Scientist: The target is the RCK C-terminal domain of RB4869, an uncharacterized transporter from Rhodopirellula baltica: LQDTAEPVVDADRERRYVVVTSPEIYGRTLKELRLRSKYGVTIVRVQRHDVEFVPSARTRIEFGDGLVAVGEPDALAKIANAVGH

The starting binder is a nanobody: QVQLVESGGGLVQAGGSLRLSCAASGFTFSTALMGWYRQAPGKQRELVAAISSGGVIKYADFVEGRFTISRGNAKNTVYLQMNSLSVEDTAVYYCATNVIISLTSGRWYWGQGTQVTVSS

Predicted starting complex, target first:
């Protein structure tokens, strides 16, 4: 019933909140990080101090940013490890 | 409830030192990002230093090697050793943390602040 890829793919995409602490991540823009092409993960919200905003490809990620990421669970786990330690 | 309580501020002459402490409770300290921010009158709050659970440290450029952040996980306390203080360091210093509330959300928490005043 749910064996088609389209609806299950949408149901398999989850949201995950991660905090940026990795020097391989902060200081770079989302375009430079290429999270979608590398992991299939999209950053849909950035929480920076007292504000939240929807990022663009030009948004530079800063140390301590909270990111809301959307993707498959395995990809989100890899992103959590890559973004913070 | 998450609580962050700063201490160690005060009046100090230029060139002097202060050590700030931040006692934390109400969350799992050992896994949290901890940071110090400051706000001078008429200025926006700015990062001074932050330290991750894994020991990754970020200092603001203006620190220029004068401050050292550290954490004592056994005491749920984060520290900021401030040396070679100048008048430009006068500000209220805040302890802060980002606590993951759920898999999909987090929240920033702030202490009440401790005043640091550097006289010439």
């Amino acid at each position: 019933l749910q064996d088609t890829a389209e609806p299950v793919v949408d149901a398999d995409r989850e949201r995950r909140y991660v905090v940026v602490t990795s020097p391989e991540i902060y200081g770079r823009t989302l375009k430079e990080l290429r999270l979608r092409s590398k992991y299939g993960v999209t950053i849909v919200r950035v929480q920076r101090h007292d504000v939240e905003f929807v990022p663009s490809a030009r948004t530079r990620i800063e140390f301590g940013d909270g990111l809301v990421a959307v993707g498959e669970p395995d990809a989100l786990a890899k992103i959590a490890n890559a973004v913070g330690h | 409830q998450v609580q962050l309580v700063e201490s160690g501020g005060g009046l100090v002459q230029a060139g002097g030192s202060l050590r700030l402490s931040c006692a934390a409770s109400g969350f799992t300290f050992s896994t949290a990002l901890m940071g110090w921010y400051r706000q001078a009158p008429g200025k926006q709050r700015e990062l001074v230093a932050a330290i991750s659970s894994g020991g990754v440290i970020k200092y603001a450029d203006f620190v220029e090697g004068r401050f050292t952040i550290s954490r004592g996980n056994a005491k749920n306390t984060v520290y900021l050793q401030m040396n070679s203080l100048s008048v430009e360091d006068t500000a209220v210093y805040y302890c802060a943390t980002n606590v993951i509330i759920s898999l999909t959300s987090g929240r920033w928490y702030w202490g009440q602040g401790t005043q640091v005043t550097v006289s010439s």

Numbering each chain sequentially, without an antibody scheme, how does it sit?

Colleague: Its CDR3 runs along the target's strand residues R15, R16, Y17 and V19 and reaches Q47 and H49. CDR1 and CDR2 gather around the target's F63, while the framework meets its H49 and D50. These structures and the effects of every change are computed predictions, not measurements.

Scientist: In CDR3, I100 rests against the target's Y17 and V19. Would I100→A strengthen the grip?

Colleague: No, predicted binding stays roughly where it was. Alanine only grazes Y17, but the binder's L33 gains contact with V19, and its N98 hydrogen-bonds to the target's G64 backbone, which may compensate. The starting design remains our reference, the best so far.

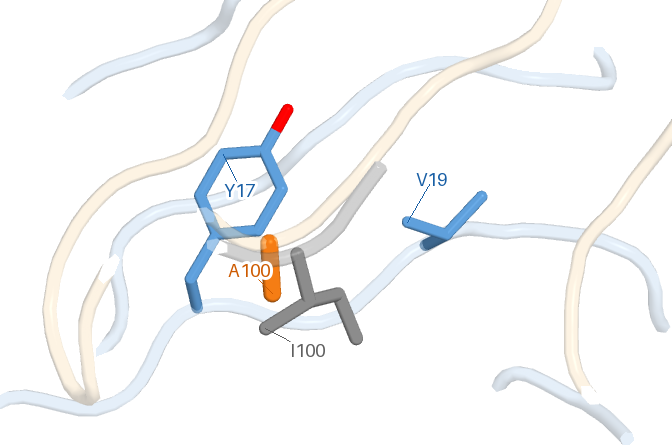
I100→A, with the old side chain in gray, the new one in orange, and the target's Y17 and V19 in blue. Throughout, dashed lines are the polar contacts of just the one model drawn; the description keeps to bonds found in a majority of the models.

Scientist: A50 in CDR2 touches the target's F63. Does A50→W reduce affinity?

Colleague: Yes, predicted affinity decreases, so alanine stays. Tryptophan touches both F63 and the target's G64, so the contacts alone don't explain the loss. Its bulk may fit poorly against that loop.

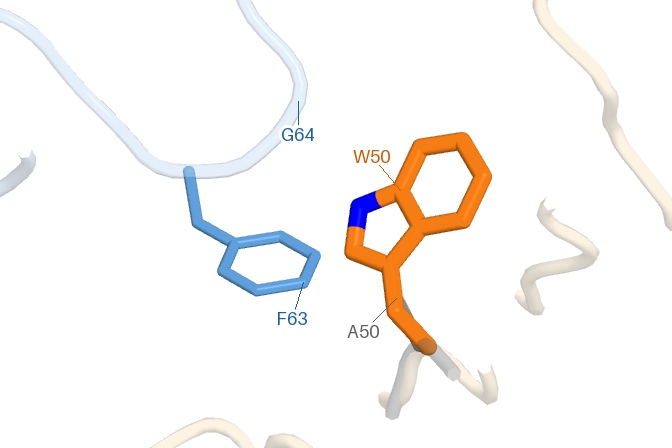
A50→W beside the target's F63 and G64.

Scientist: The backbone of G106 in CDR3 hydrogen-bonds to the target's Q47. What's the verdict on G106→T?

Colleague: Unfavourable, with far weaker binding predicted. This variant can't be placed reliably on the target, so its contacts are unknown. The loop may need glycine's small size or backbone freedom.

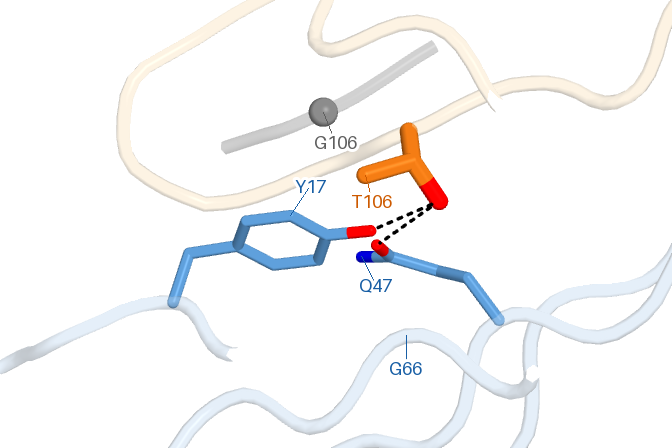
G106→T with the target's Y17, Q47 and G66.

Scientist: At that same glycine by the target's Q47, would G106→W strengthen the grip?

Colleague: No, the modelled grip weakens greatly, and glycine stays. Again no trustworthy bound arrangement emerges. Threonine and tryptophan differ widely, which suggests the trouble lies in losing glycine.

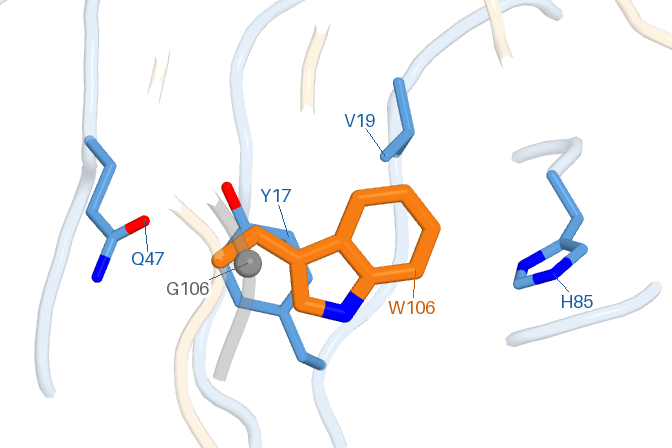
G106→W with the target's Y17, V19, Q47 and H85.

Scientist: V56 in CDR2 brushes the target's T21, P23 and F63. Does V56→I reduce affinity?

Colleague: No, computed affinity seems steady, and valine stays. Isoleucine only skims the target's T21 and H85, so its extra carbon probably buries little surface.

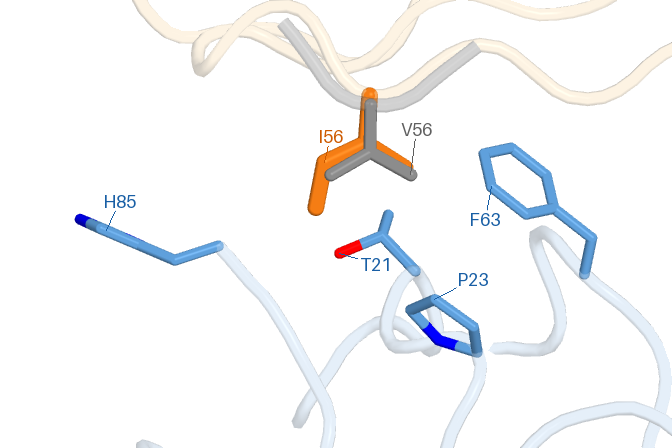
V56→I with the target's T21, P23, F63 and H85.

Scientist: S52 in CDR2 lies against the target's T21. What's the verdict on S52→G?

Colleague: Neutral. Predicted binding is essentially unchanged, so serine remains. Glycine makes only glancing contact with the target's T21 and H85, while the binder's L33 picks up the target's V19. Either serine contributes little or that gain offsets its loss.

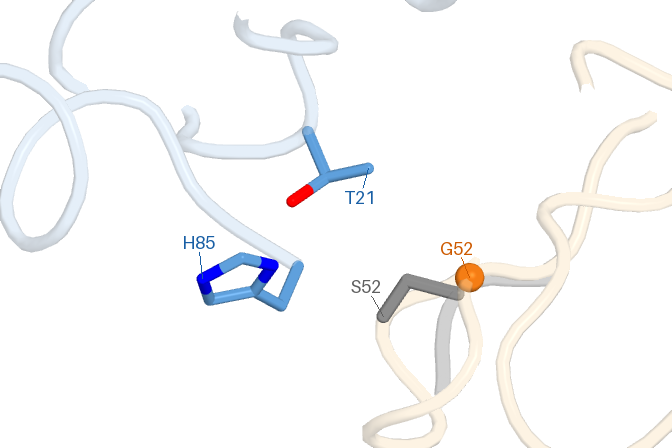
S52→G near the target's T21 and H85.

Scientist: L103 in CDR3 leans on the target's R16 and shares a backbone-to-backbone hydrogen bond with its Y17. Would L103→Y strengthen the grip?

Colleague: Yes, it strengthens predicted binding, and this variant becomes the reference. Tyrosine keeps both interactions and also lies against the target's E14, hydrogen-bonding to it. A ring tipped with a hydroxyl probably suits this charged stretch of strand better than leucine, whose side chain can't form hydrogen bonds.

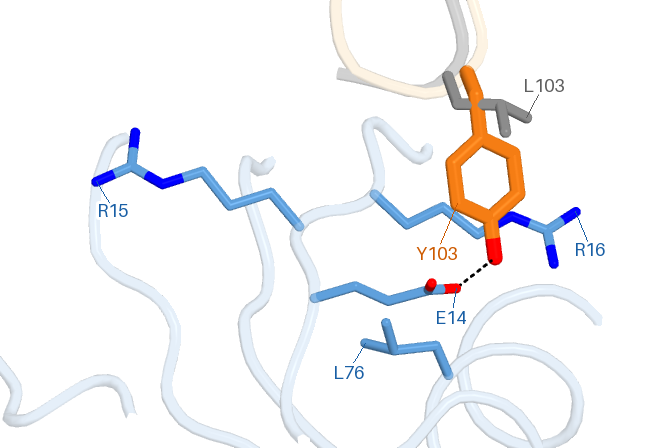
L103→Y with the target's E14, R15, R16 and L76.

Scientist: Back to the binder's G106 and its backbone bond to the target's Q47. Does G106→A reduce affinity?

Colleague: Yes, affinity is expected to fall, so glycine stays. Alanine keeps that bond and touches the target's Y17. However, the binder's I100 loses the target's V19, and its Y103 loses both packing and bonding with the target's E14. Even a methyl group seems to shift CDR3, consistent with the larger losses for threonine and tryptophan.

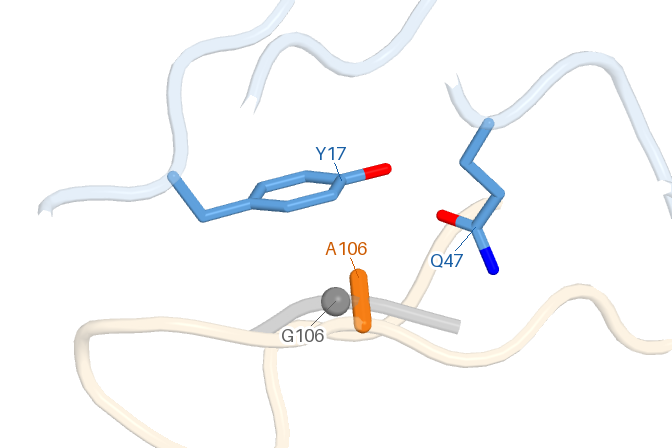
G106→A beside the target's Y17 and Q47.

Scientist: T104 in CDR3 contacts the target's R15. What's the verdict on T104→N?

Colleague: Favourable: modelled binding improves, and N104 joins Y103 in the reference. Asparagine touches the same R15, so the contacts don't explain the gain. Its amide may suit the arginine's polar surroundings, or the loop may bend more comfortably without threonine's branching.

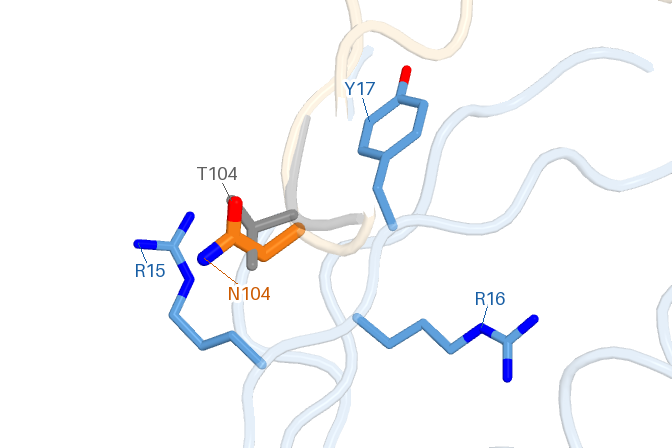
T104→N with the target's R15, R16 and Y17.

Scientist: In this reference, L33 of CDR1 sits against the target's V19, F63 and G64. Would L33→F strengthen the grip?

Colleague: Yes, predicted binding strengthens greatly, and F33 is carried forward too. Phenylalanine keeps those contacts and reaches the target's T21, while the binder's V56 settles against the target's P23. The broad ring likely fills this largely nonpolar patch more completely than leucine, shielding more of it from water.

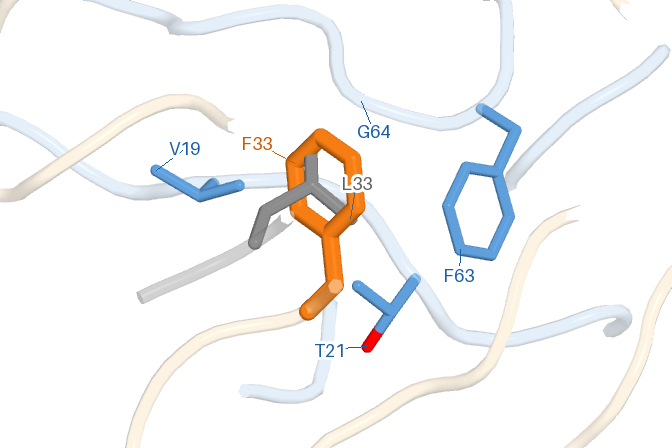
L33→F among the target's V19, T21, F63 and G64.

Scientist: S53 in CDR2 only just reaches the target's H85. Does S53→R reduce affinity?

Colleague: No, predicted affinity holds steady, and serine stays. Arginine makes fuller contact with H85, but restraining a long, flexible side chain against the end of the target chain may cost as much as it gains.

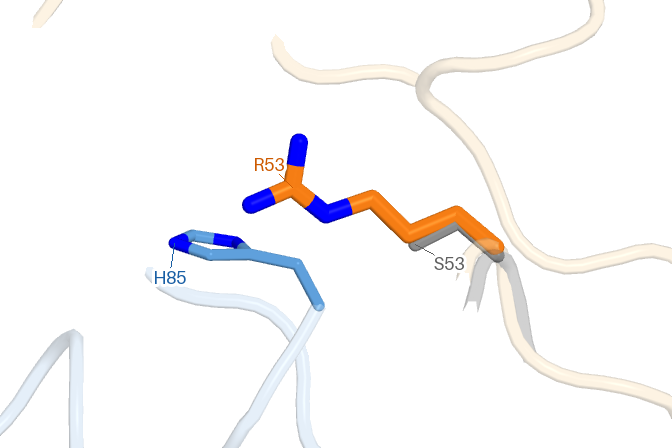
S53→R beside the target's H85.

Scientist: T31 in CDR1 also grazes the target's H85. What's the verdict on T31→V?

Colleague: Neutral, with computed binding about the same, so the reference stands. Valine has no lasting contact with the target, although the binder's S52 and the backbone of its G54 now hydrogen-bond to the H85 backbone. Such bonds may merely replace bonds to water.

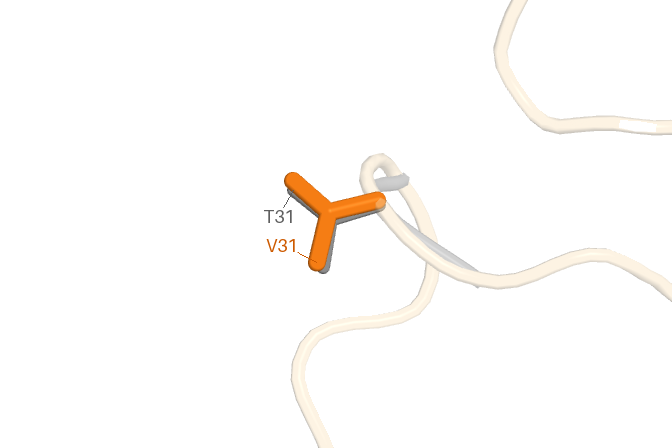
T31→V, with no target residue close enough to be drawn.

Scientist: N98 in CDR3 nestles against the target's Y17 and V19, hydrogen-bonding to Y17 and the target's G64 backbone. Would N98→I strengthen the grip?

Colleague: No, the predicted grip is far weaker, so asparagine stays. Isoleucine retains only the V19 contact. The binder's F33 also loses the target's V19 and T21, and its V56 loses the target's P23. The amide appears to bridge separate stretches of the target and hold the other loops in place, which a hydrocarbon side chain of similar size may be unable to do.

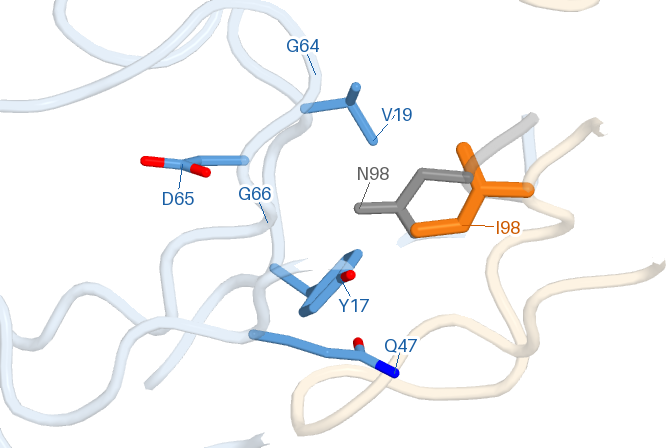
N98→I with the target's Y17, V19, Q47, G64, D65 and G66.

Scientist: S105 in CDR3 lightly brushes the target's Y17. Does S105→R reduce affinity?

Colleague: No, modelled affinity seems steady, and serine remains. Arginine's contact with Y17 is just as faint, so its added length and charge probably face the solvent.

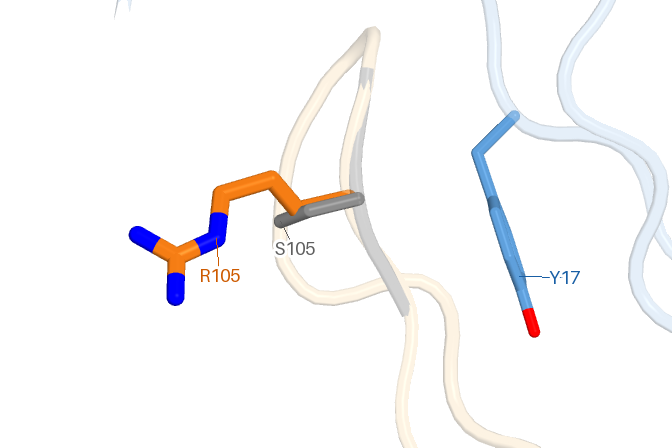
S105→R near the target's Y17.

Scientist: K58 in CDR2 lies against the target's Y26 and F63. What's the verdict on K58→V?

Colleague: Neutral. Binding is expected to be much the same, and lysine stays. Valine touches both rings too, suggesting that they use lysine's hydrocarbon stem more than its charge.

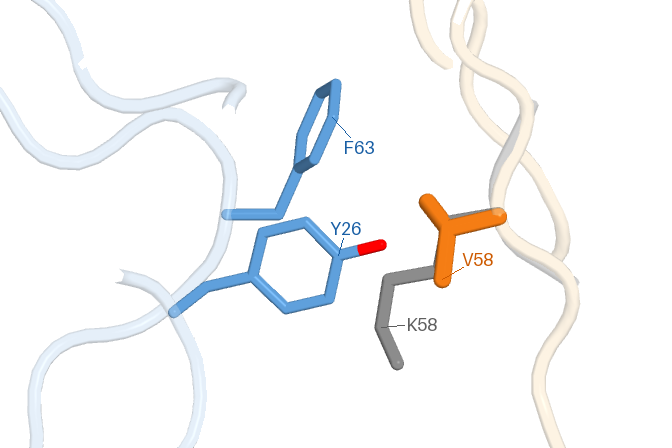
K58→V beside the target's Y26 and F63.

Scientist: W108 in CDR3 now rests on the target's R48, H49 and G64 and hydrogen-bonds to its Q47 backbone. Would W108→H strengthen the grip?

Colleague: No, it sharply weakens the predicted grip, so tryptophan stays. Histidine touches the target's Q47, R48 and H49, but loses G64 and moves its hydrogen bond to the H49 backbone. The smaller ring probably can't span the two target segments as tryptophan does.

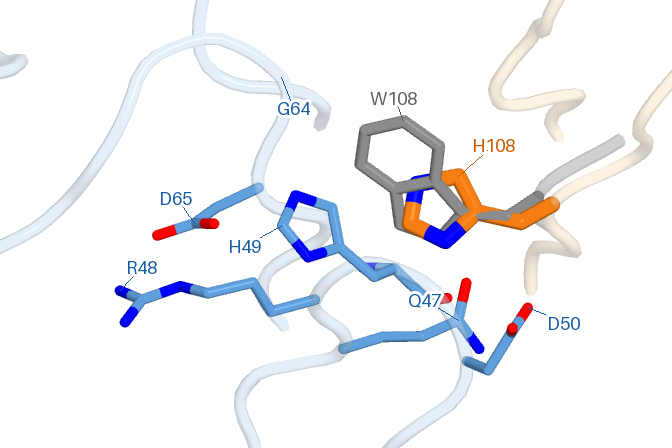
W108→H with the target's Q47, R48, H49, D50, G64 and D65.

Scientist: Which design comes out best overall?

Colleague: The one combining L33→F, L103→Y and T104→N, predicted to bind far better than the start, with a confidently modelled interface: QVQLVESGGGLVQAGGSLRLSCAASGFTFSTAFMGWYRQAPGKQRELVAAISSGGVIKYADFVEGRFTISRGNAKNTVYLQMNSLSVEDTAVYYCATNVIISYNSGRWYWGQGTQVTVSS

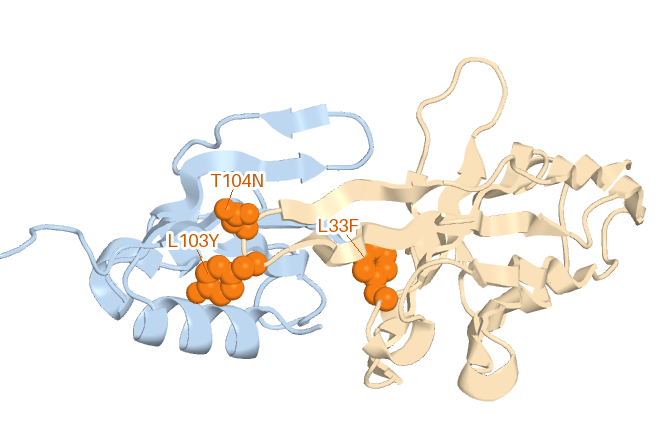
The whole final complex, with the target in pale blue, the binder in pale orange, and side chains that differ from the start as orange spheres.

Scientist: So what does this target want from a binder?

Colleague: The predictions favor aromatic rings at three binder positions: phenylalanine at 33 over the target's V19, T21, F63 and G64; tyrosine at 103, reaching its E14 while keeping the backbone bond to its Y17; and tryptophan at 108, spanning from its Q47–H49 stretch to G64. They also favor asparagine at binder position 98 to link the target's Y17 and G64, and asparagine over threonine at 104, beside the target's R15.

On the binder, they argue against replacing G106, putting tryptophan's bulk at 50, trading the amide at 98 for a nonpolar group, or shrinking the ring at 108. Positions 31, 52, 53, 56, 58, 100 and 105 each tolerate the one change tried without predicted gain, and extra contacts at the target's H85 seem to offer little.